Scientist: The site on this azurin from Alcanivoracaceae is mostly loops and short helices, with exposed methionines and aromatic rings among polar and charged groups. How does a binder cover the greasy parts without stranding the polar ones?

The target: MNIASYASVGLLIWGCSSLAQAADNCHVALRGDDNMRFDQTQLTVSSQCEAVTIELVHSGKLGANVMGHNVVVTLTGDFKDVAKAGMKAGPGNGYVPVNDGRVVGASDMIGGGQSTSLTIPGSRLQAGEDYTFFCSFPGHWTMMKGTLVVN

The starting 94-residue minibinder: MRRLTEEHRRAFERFAEAEGDEVVEFSRDAATGVVLVVFASRADPDAYPKQLVVTPDGEVIAYADSDSSATPDAALAEGERAYRRLVRRYLPGA

Modelled complex:
């Protein structure tokens, strides 16, 4: 339409652009290594995302049978029991209990040089609730865990 | 692939028994020869397992225990001490 209209909307456009950038916490990255370590102890995501994606890279060289990594998300109150149930579920199930409602999401188990991802619908995440992410390979979760902060 | 032989497996088993544990996993990475050993408590099968990751030349590269310290470096040092005790007691030629 006319030039005067776009001049007034200029300030409004800045506000809208800022809101769009604030929804950026839909994709986060995590790295696991051959020393049984994650590179982070906190990940921050938004429940407003249609889907949240956690990328996992295994930067090591060791195979999944000796240094396998995945990322599993639970409510913090559930994480130890899910890790124990995962150990009993065995390597054929990627050390994740089958059909367990406490599992909010789980990636594949990978070895060195591999990458995988975990996708969680934003509607499955409650802002302000306490979530834990961890590797469920037997014995890894004591060192390989952190907080998933949901805004 | 005799670097971690039946003698080594037996040494891990004896070490586990002395600690009140059982070896429930003994896995070897074919490309590197690195070994994972997982120890489960006999008294409490629901206790978190201990695990030790060691190279063919005896370097401990990872360790986990239910009582592990809060830091990765402290956990590793604990694993090095545990493996050194194992070697001293059960692998006298190693």
């Amino acid at each position: 339409m006319n030039i005067a209209s776009y001049a007034s909307v200029g300030l409004l456009i800045w506000g809208c652009s800022s809101l769009a950038q604030a929804a950026d916490n839909c994709h986060v990255a995590l790295r696991g290594d051959d020393n049984m370590r994650f590179d982070q102890t906190q990940l921050t995501v938004s429940s407003q995302c249609e889907a949240v994606t956690i990328e996992l890279v295994h930067s090591g060289k060791l195979g999944a049978n000796v240094m396998g990594h995945n990322v599993v998300v639970t409510l913090t109150g559930d994480f130890k029991d899910v890790a124990k149930a995962g150990m009993k579920a065995g390597p054929g199930n990627g050390y994740v209990p089958v059909n367990d409602g406490r599992v909010v999401g789980a990636s594949d188990m990978i070895g060195g040089g591999q990458s995988t991802s975990l996708t969680i619908p934003g509607s499955r995440l409650q802002a302000g609730e306490d979530y834990t992410f961890f590797c469920s390979f037997p014995g890894h979760w004591t060192m390989m865990k952190g907080t998933l902060v949901v805004n | 692939m005799r670097r971690l032989t039946e003698e080594h497996r037996r040494a891990f088993e004896r070490f586990a028994e002395a600690e009140g544990d059982e070896v429930v996993e003994f896995s070897r990475d074919a490309a590197t020869g690195v070994v994972l050993v997982v120890f489960a408590s006999r008294a409490d099968p629901d206790a978190y397992p201990k695990q030790l990751v060691v190279t063919p030349d005896g370097e401990v590269i990872a360790y986990a225990d239910s009582d592990s310290s809060a830091t990765p470096d402290a956990a590793l040092a604990e694993g090095e001490r545990a493996y050194r005790r194992l070697v001293r007691r059960y692998l006298p030629g190693a």

Colleague: We can compare substitutions, each made on the current lead. All structures and outcomes here are computed, with no experimental measurement behind them.

Scientist: The first trial changes binder leucine 36 to valine and alanine 47 to arginine. Leu36, on strand 2, touches target Val66 and Phe137, while loop residue Ala47 has no steady partner. Would you expect a looser hold?

Colleague: Yes, the predicted hold is far looser. Val36 keeps only Val66, Arg47 finds no steady partner, and binder Gln51 loses its hydrogen bond to the target's Pro138 backbone. Neither substitution can be blamed alone.

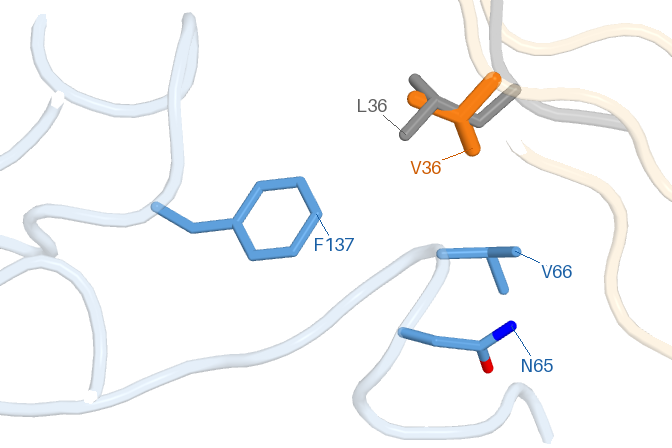
Leucine 36 to valine near target Asn65, Val66 and Phe137, with the old side chain gray, the new one orange and target residues blue. Each close-up shows one of several predicted models, with close polar atoms joined by dashes; the text goes by what most predictions agree on, which may be fewer bonds.

Scientist: Binder Tyr48, in a loop, rests against target Lys80, Lys84 and Trp141, and Val53, on strand 3, against Met67. Would tyrosine 48 to aspartate with valine 53 to tryptophan strengthen the grip?

Colleague: No, the modelled grip weakens. Asp48 hydrogen-bonds to target Trp141 and Trp53 reaches Met36 and His140, but binder helix 2 leaves target Met143. The new contacts may come at the expense of fit elsewhere.

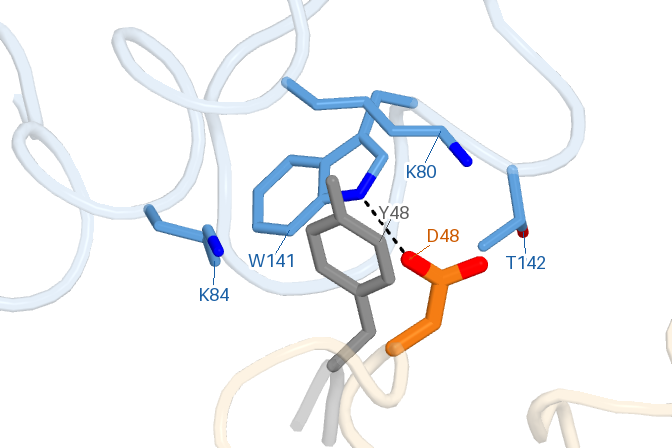
Tyrosine 48 to aspartate near target Lys80, Lys84, Trp141 and Thr142.

Scientist: On binder strand 4, Ile61 makes a backbone hydrogen bond to target Asn35. Does the isoleucine 61 to tyrosine variant hold more tightly?

Colleague: Seemingly not; its predicted grip is far looser, and no reliable bound arrangement emerges. The ring may be hard to accommodate, but there are no contacts to judge by.

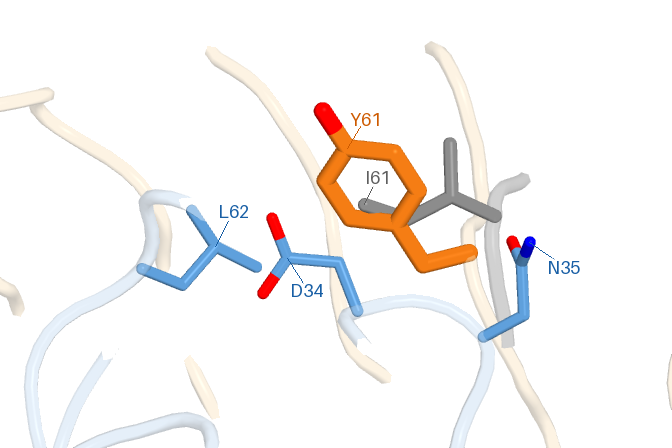
Isoleucine 61 to tyrosine near target Asp34, Asn35 and Leu62.

Scientist: In binder helix 2, Pro72 touches target Arg37 and Met143, and Asp73 forms a salt bridge with Arg37. What affinity change is expected from proline 72 to valine with aspartate 73 to tyrosine?

Colleague: A predicted decrease. Val72 keeps Met143, but Tyr73 only grazes Arg37. Losing the charge pair plausibly contributes, though it isn't isolated.

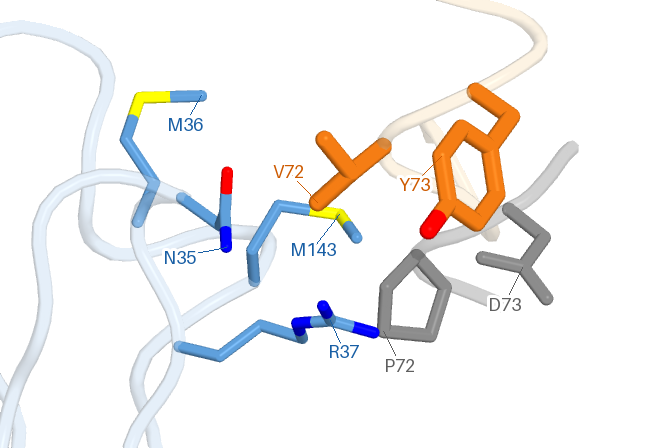
Proline 72 to valine and aspartate 73 to tyrosine near target Asn35, Met36, Arg37 and Met143.

Scientist: What's the verdict on binder serine 27 to leucine with proline 72 to aspartate? Ser27, on strand 1, brushes target Asn65 and Val66, and Pro72 still meets Arg37 and Met143.

Colleague: Unfavourable, with much weaker predicted binding. The binder cannot be placed with confidence, so the cause stays open, but offering target Arg37 another acid is evidently no guarantee.

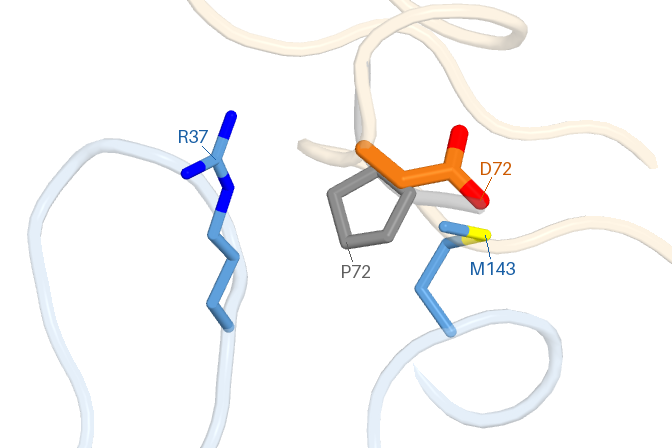
Proline 72 to aspartate, laid onto the earlier design's pose, near target Arg37 and Met143.

Scientist: Binder Pro49, on strand 3, contacts target Met87, and loop residue Asp65 skims Thr142. Would you expect proline 49 to asparagine with aspartate 65 to serine to loosen the hold?

Colleague: No, the computed hold tightens, and this becomes the current lead. Both positions keep their partners, so the contacts explain little. A freer backbone or one less charge at the interface might help.

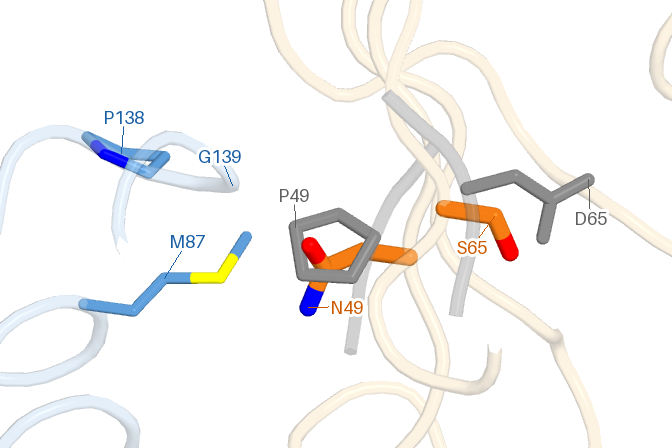
Proline 49 to asparagine and aspartate 65 to serine, with target Met87, Pro138 and Gly139.

Scientist: Would binder leucine 36 to serine strengthen the grip? That leucine lies against target Val66 and Phe137.

Colleague: Yes, predicted binding strengthens, and Ser36 is carried forward. It keeps only Val66, but binder Glu25, Ser27 and Val38 now meet target Pro91, Asn65 and Pro138, respectively. Perhaps a small, unbranched side chain lets the sheet settle in a way that valine may not.

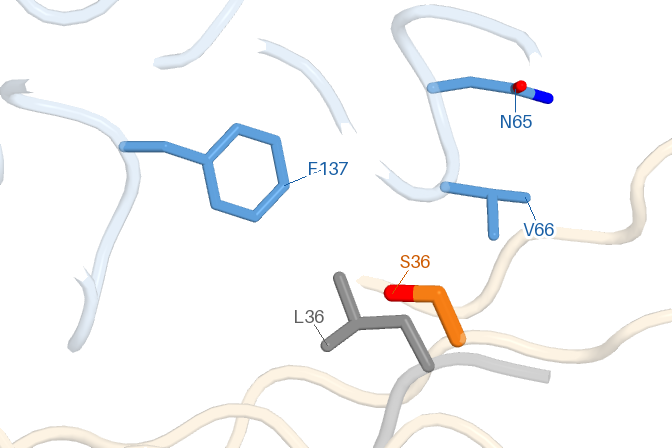
Leucine 36 to serine near target Asn65, Val66 and Phe137.

Scientist: Binder Gln51, on strand 3, now touches target Phe137 and hydrogen-bonds to His140 and the Val66 backbone. Does the glutamine 51 to alanine variant hold more tightly?

Colleague: Seemingly not; its modelled grip loosens. Ala51 touches only target Met36, and the binder shifts. A methyl group cannot replace those hydrogen bonds, which probably help position the sheet.

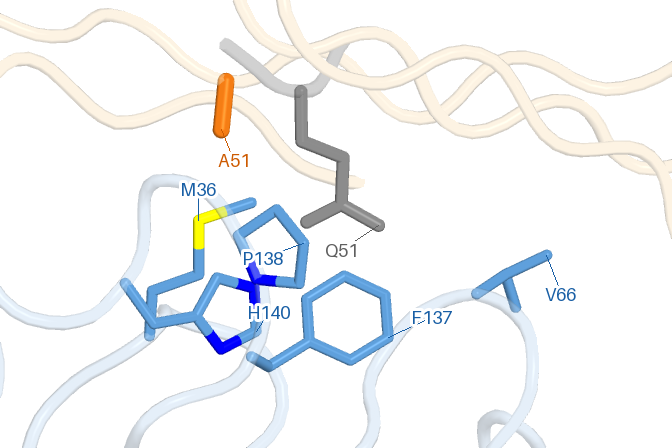
Glutamine 51 to alanine near target Met36, Val66, Phe137, Pro138 and His140.

Scientist: In a binder loop, Pro45 grazes target Met87, while Asp46 lies against Lys84 and Lys88. How should affinity change with proline 45 to arginine and aspartate 46 to isoleucine?

Colleague: It is predicted to fall. Both keep their partners, but binder Asn49 loses a hydrogen bond to the target's Gly139 backbone. A more positive loop may suit those lysines poorly.

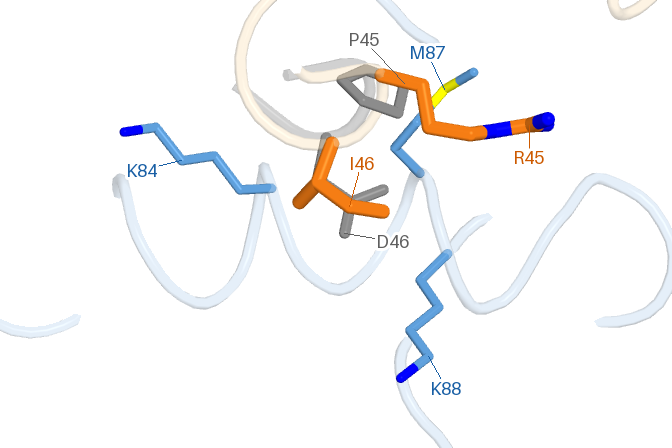
Proline 45 to arginine and aspartate 46 to isoleucine near target Lys84, Met87 and Lys88.

Scientist: What's the verdict on binder valine 53 to isoleucine, where valine touches target Met67?

Colleague: Unfavourable, with far weaker computed binding. Ile53 still meets Met67, but binder Glu25 and Asp46 lose packing against the target. Extra bulk may disturb the seating, which would also fit the earlier tryptophan variant.

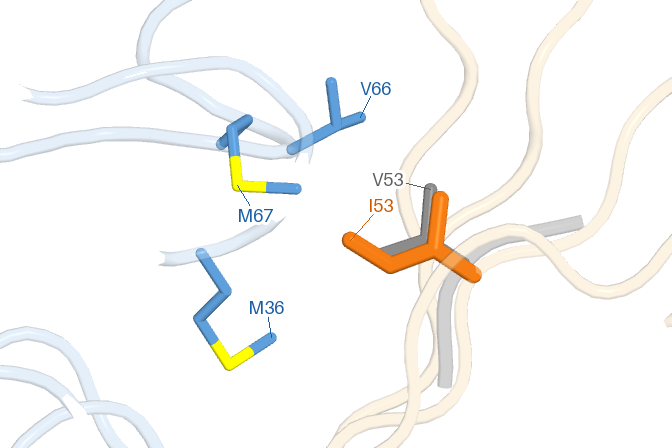
Valine 53 to isoleucine near target Met36, Val66 and Met67.

Scientist: Binder Asn49 touches target Met87 and hydrogen-bonds to the Gly139 backbone. Would you expect asparagine 49 to phenylalanine to loosen the hold?

Colleague: Yes, in the prediction it loosens. The ring covers target Met87, Pro138, Gly139 and Trp141, but that hydrogen bond goes, as does one from binder Ser65 to target Thr142. Added packing apparently fails to repay them.

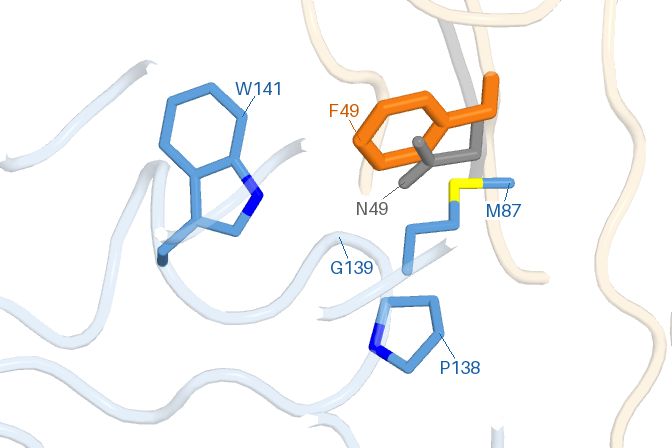
Asparagine 49 to phenylalanine near target Met87, Pro138, Gly139 and Trp141.

Scientist: Binder Val24, on strand 1, scarcely reaches target Met87. Would valine 24 to leucine strengthen the grip?

Colleague: No, the predicted grip weakens. Leu24 does settle against Met87, but binder Asp46 and Ala47 lose contact with target Lys88 and Lys84. The longer side chain may nudge that loop away.

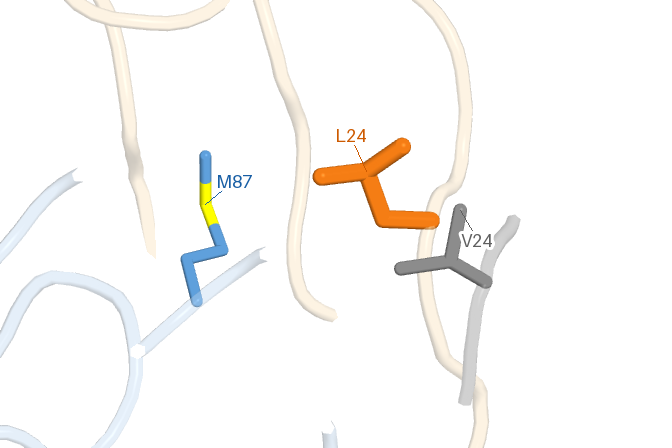
Valine 24 to leucine near target Met87.

Scientist: Binder Ala64, on strand 4, sits against target Met36 and Gly139. Does the alanine 64 to histidine variant hold more tightly?

Colleague: Seemingly not; its computed grip is far looser. His64 reaches target Met143 and hydrogen-bonds to Thr142, but the binder shifts and its Asp29 loses a hydrogen bond to the target's Gly63 backbone. The ring is probably too large here.

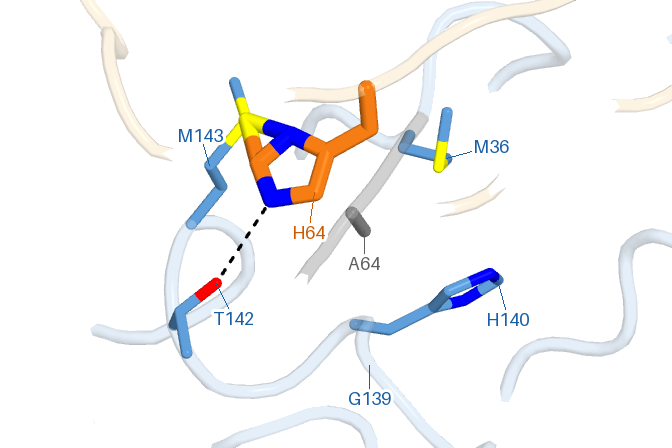
Alanine 64 to histidine near target Met36, Gly139, His140, Thr142 and Met143.

Scientist: In the current lead, loop residue Tyr48 has no lasting target contact. What affinity change is expected from tyrosine 48 to proline?

Colleague: A predicted increase, making this the current lead. Pro48 nestles against target Trp141 and Thr142, and binder Glu25 gains a hydrogen bond to target Tyr95. Proline often stacks well on aromatic rings and may also steady the loop.

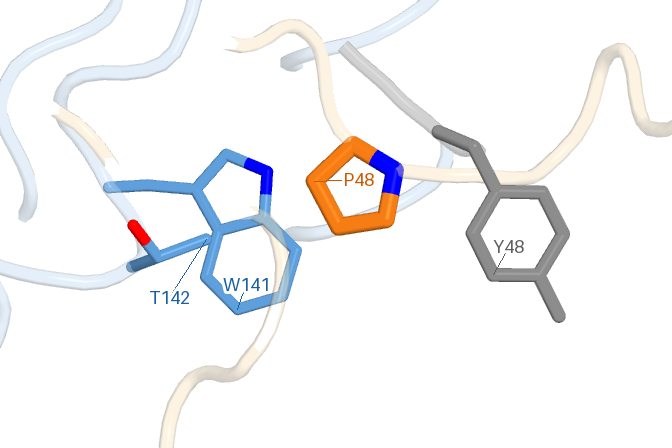
Tyrosine 48 to proline near target Trp141 and Thr142, with the old binder laid onto the new pose.

Scientist: In the binder's loops, Asp46 now forms a salt bridge with target Lys84, and Ser66 brushes Thr142. What's the verdict on aspartate 46 to glutamine with serine 66 to tyrosine?

Colleague: Unfavourable, with weaker predicted binding. Gln46 only skims Lys84, and Tyr66 finds no stable partner. The lost charge pair may matter, though the tyrosine could also contribute.

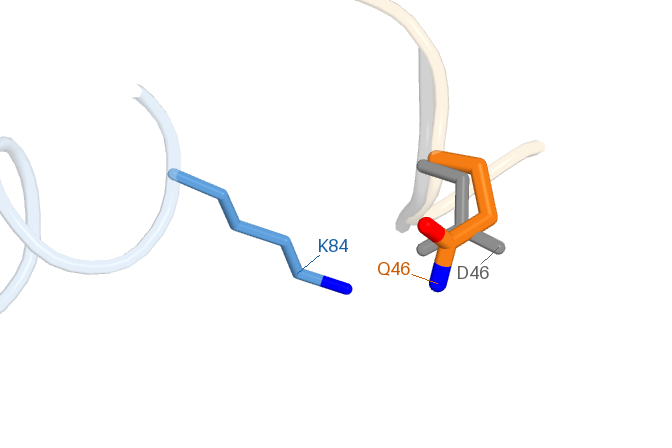
Aspartate 46 to glutamine near target Lys84.

Scientist: Which design ranks best overall?

Colleague: The one combining leucine 36 to serine, tyrosine 48 to proline, proline 49 to asparagine and aspartate 65 to serine. It ranks far above the start, with a confidently predicted interface.

Its sequence: MRRLTEEHRRAFERFAEAEGDEVVEFSRDAATGVVSVVFASRADPDAPNKQLVVTPDGEVIAYASSDSSATPDAALAEGERAYRRLVRRYLPGA

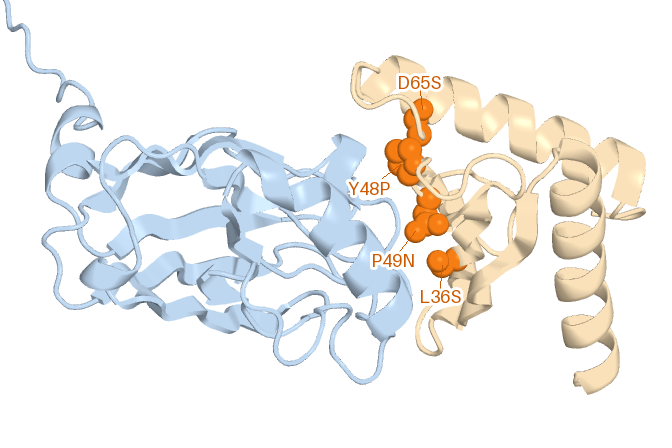
The final complex, with the target pale blue, the binder pale orange and side chains that differ from the start as orange spheres.

Scientist: So what does this target want from a binder?

Colleague: The predictions favor a sheet of compact side chains: binder Ser36 against target Val66, Val53 against Met67, and Ala64 against Met36 and Gly139. Among them, binder Gln51 supplies hydrogen bonds to target His140 and the Val66 backbone.

Around that centre, they favor binder Pro48 on target Trp141, and binder Asn49 and Ser65 as a pair. Binder Asp46 near target Lys84, and binder Pro72 and Asp73 near target Arg37, seem worth keeping, although they change only in paired substitutions. Avoid extra bulk at binder positions 24, 49, 53, 61 and 64: a larger side chain can add contacts of its own and still weaken predicted binding.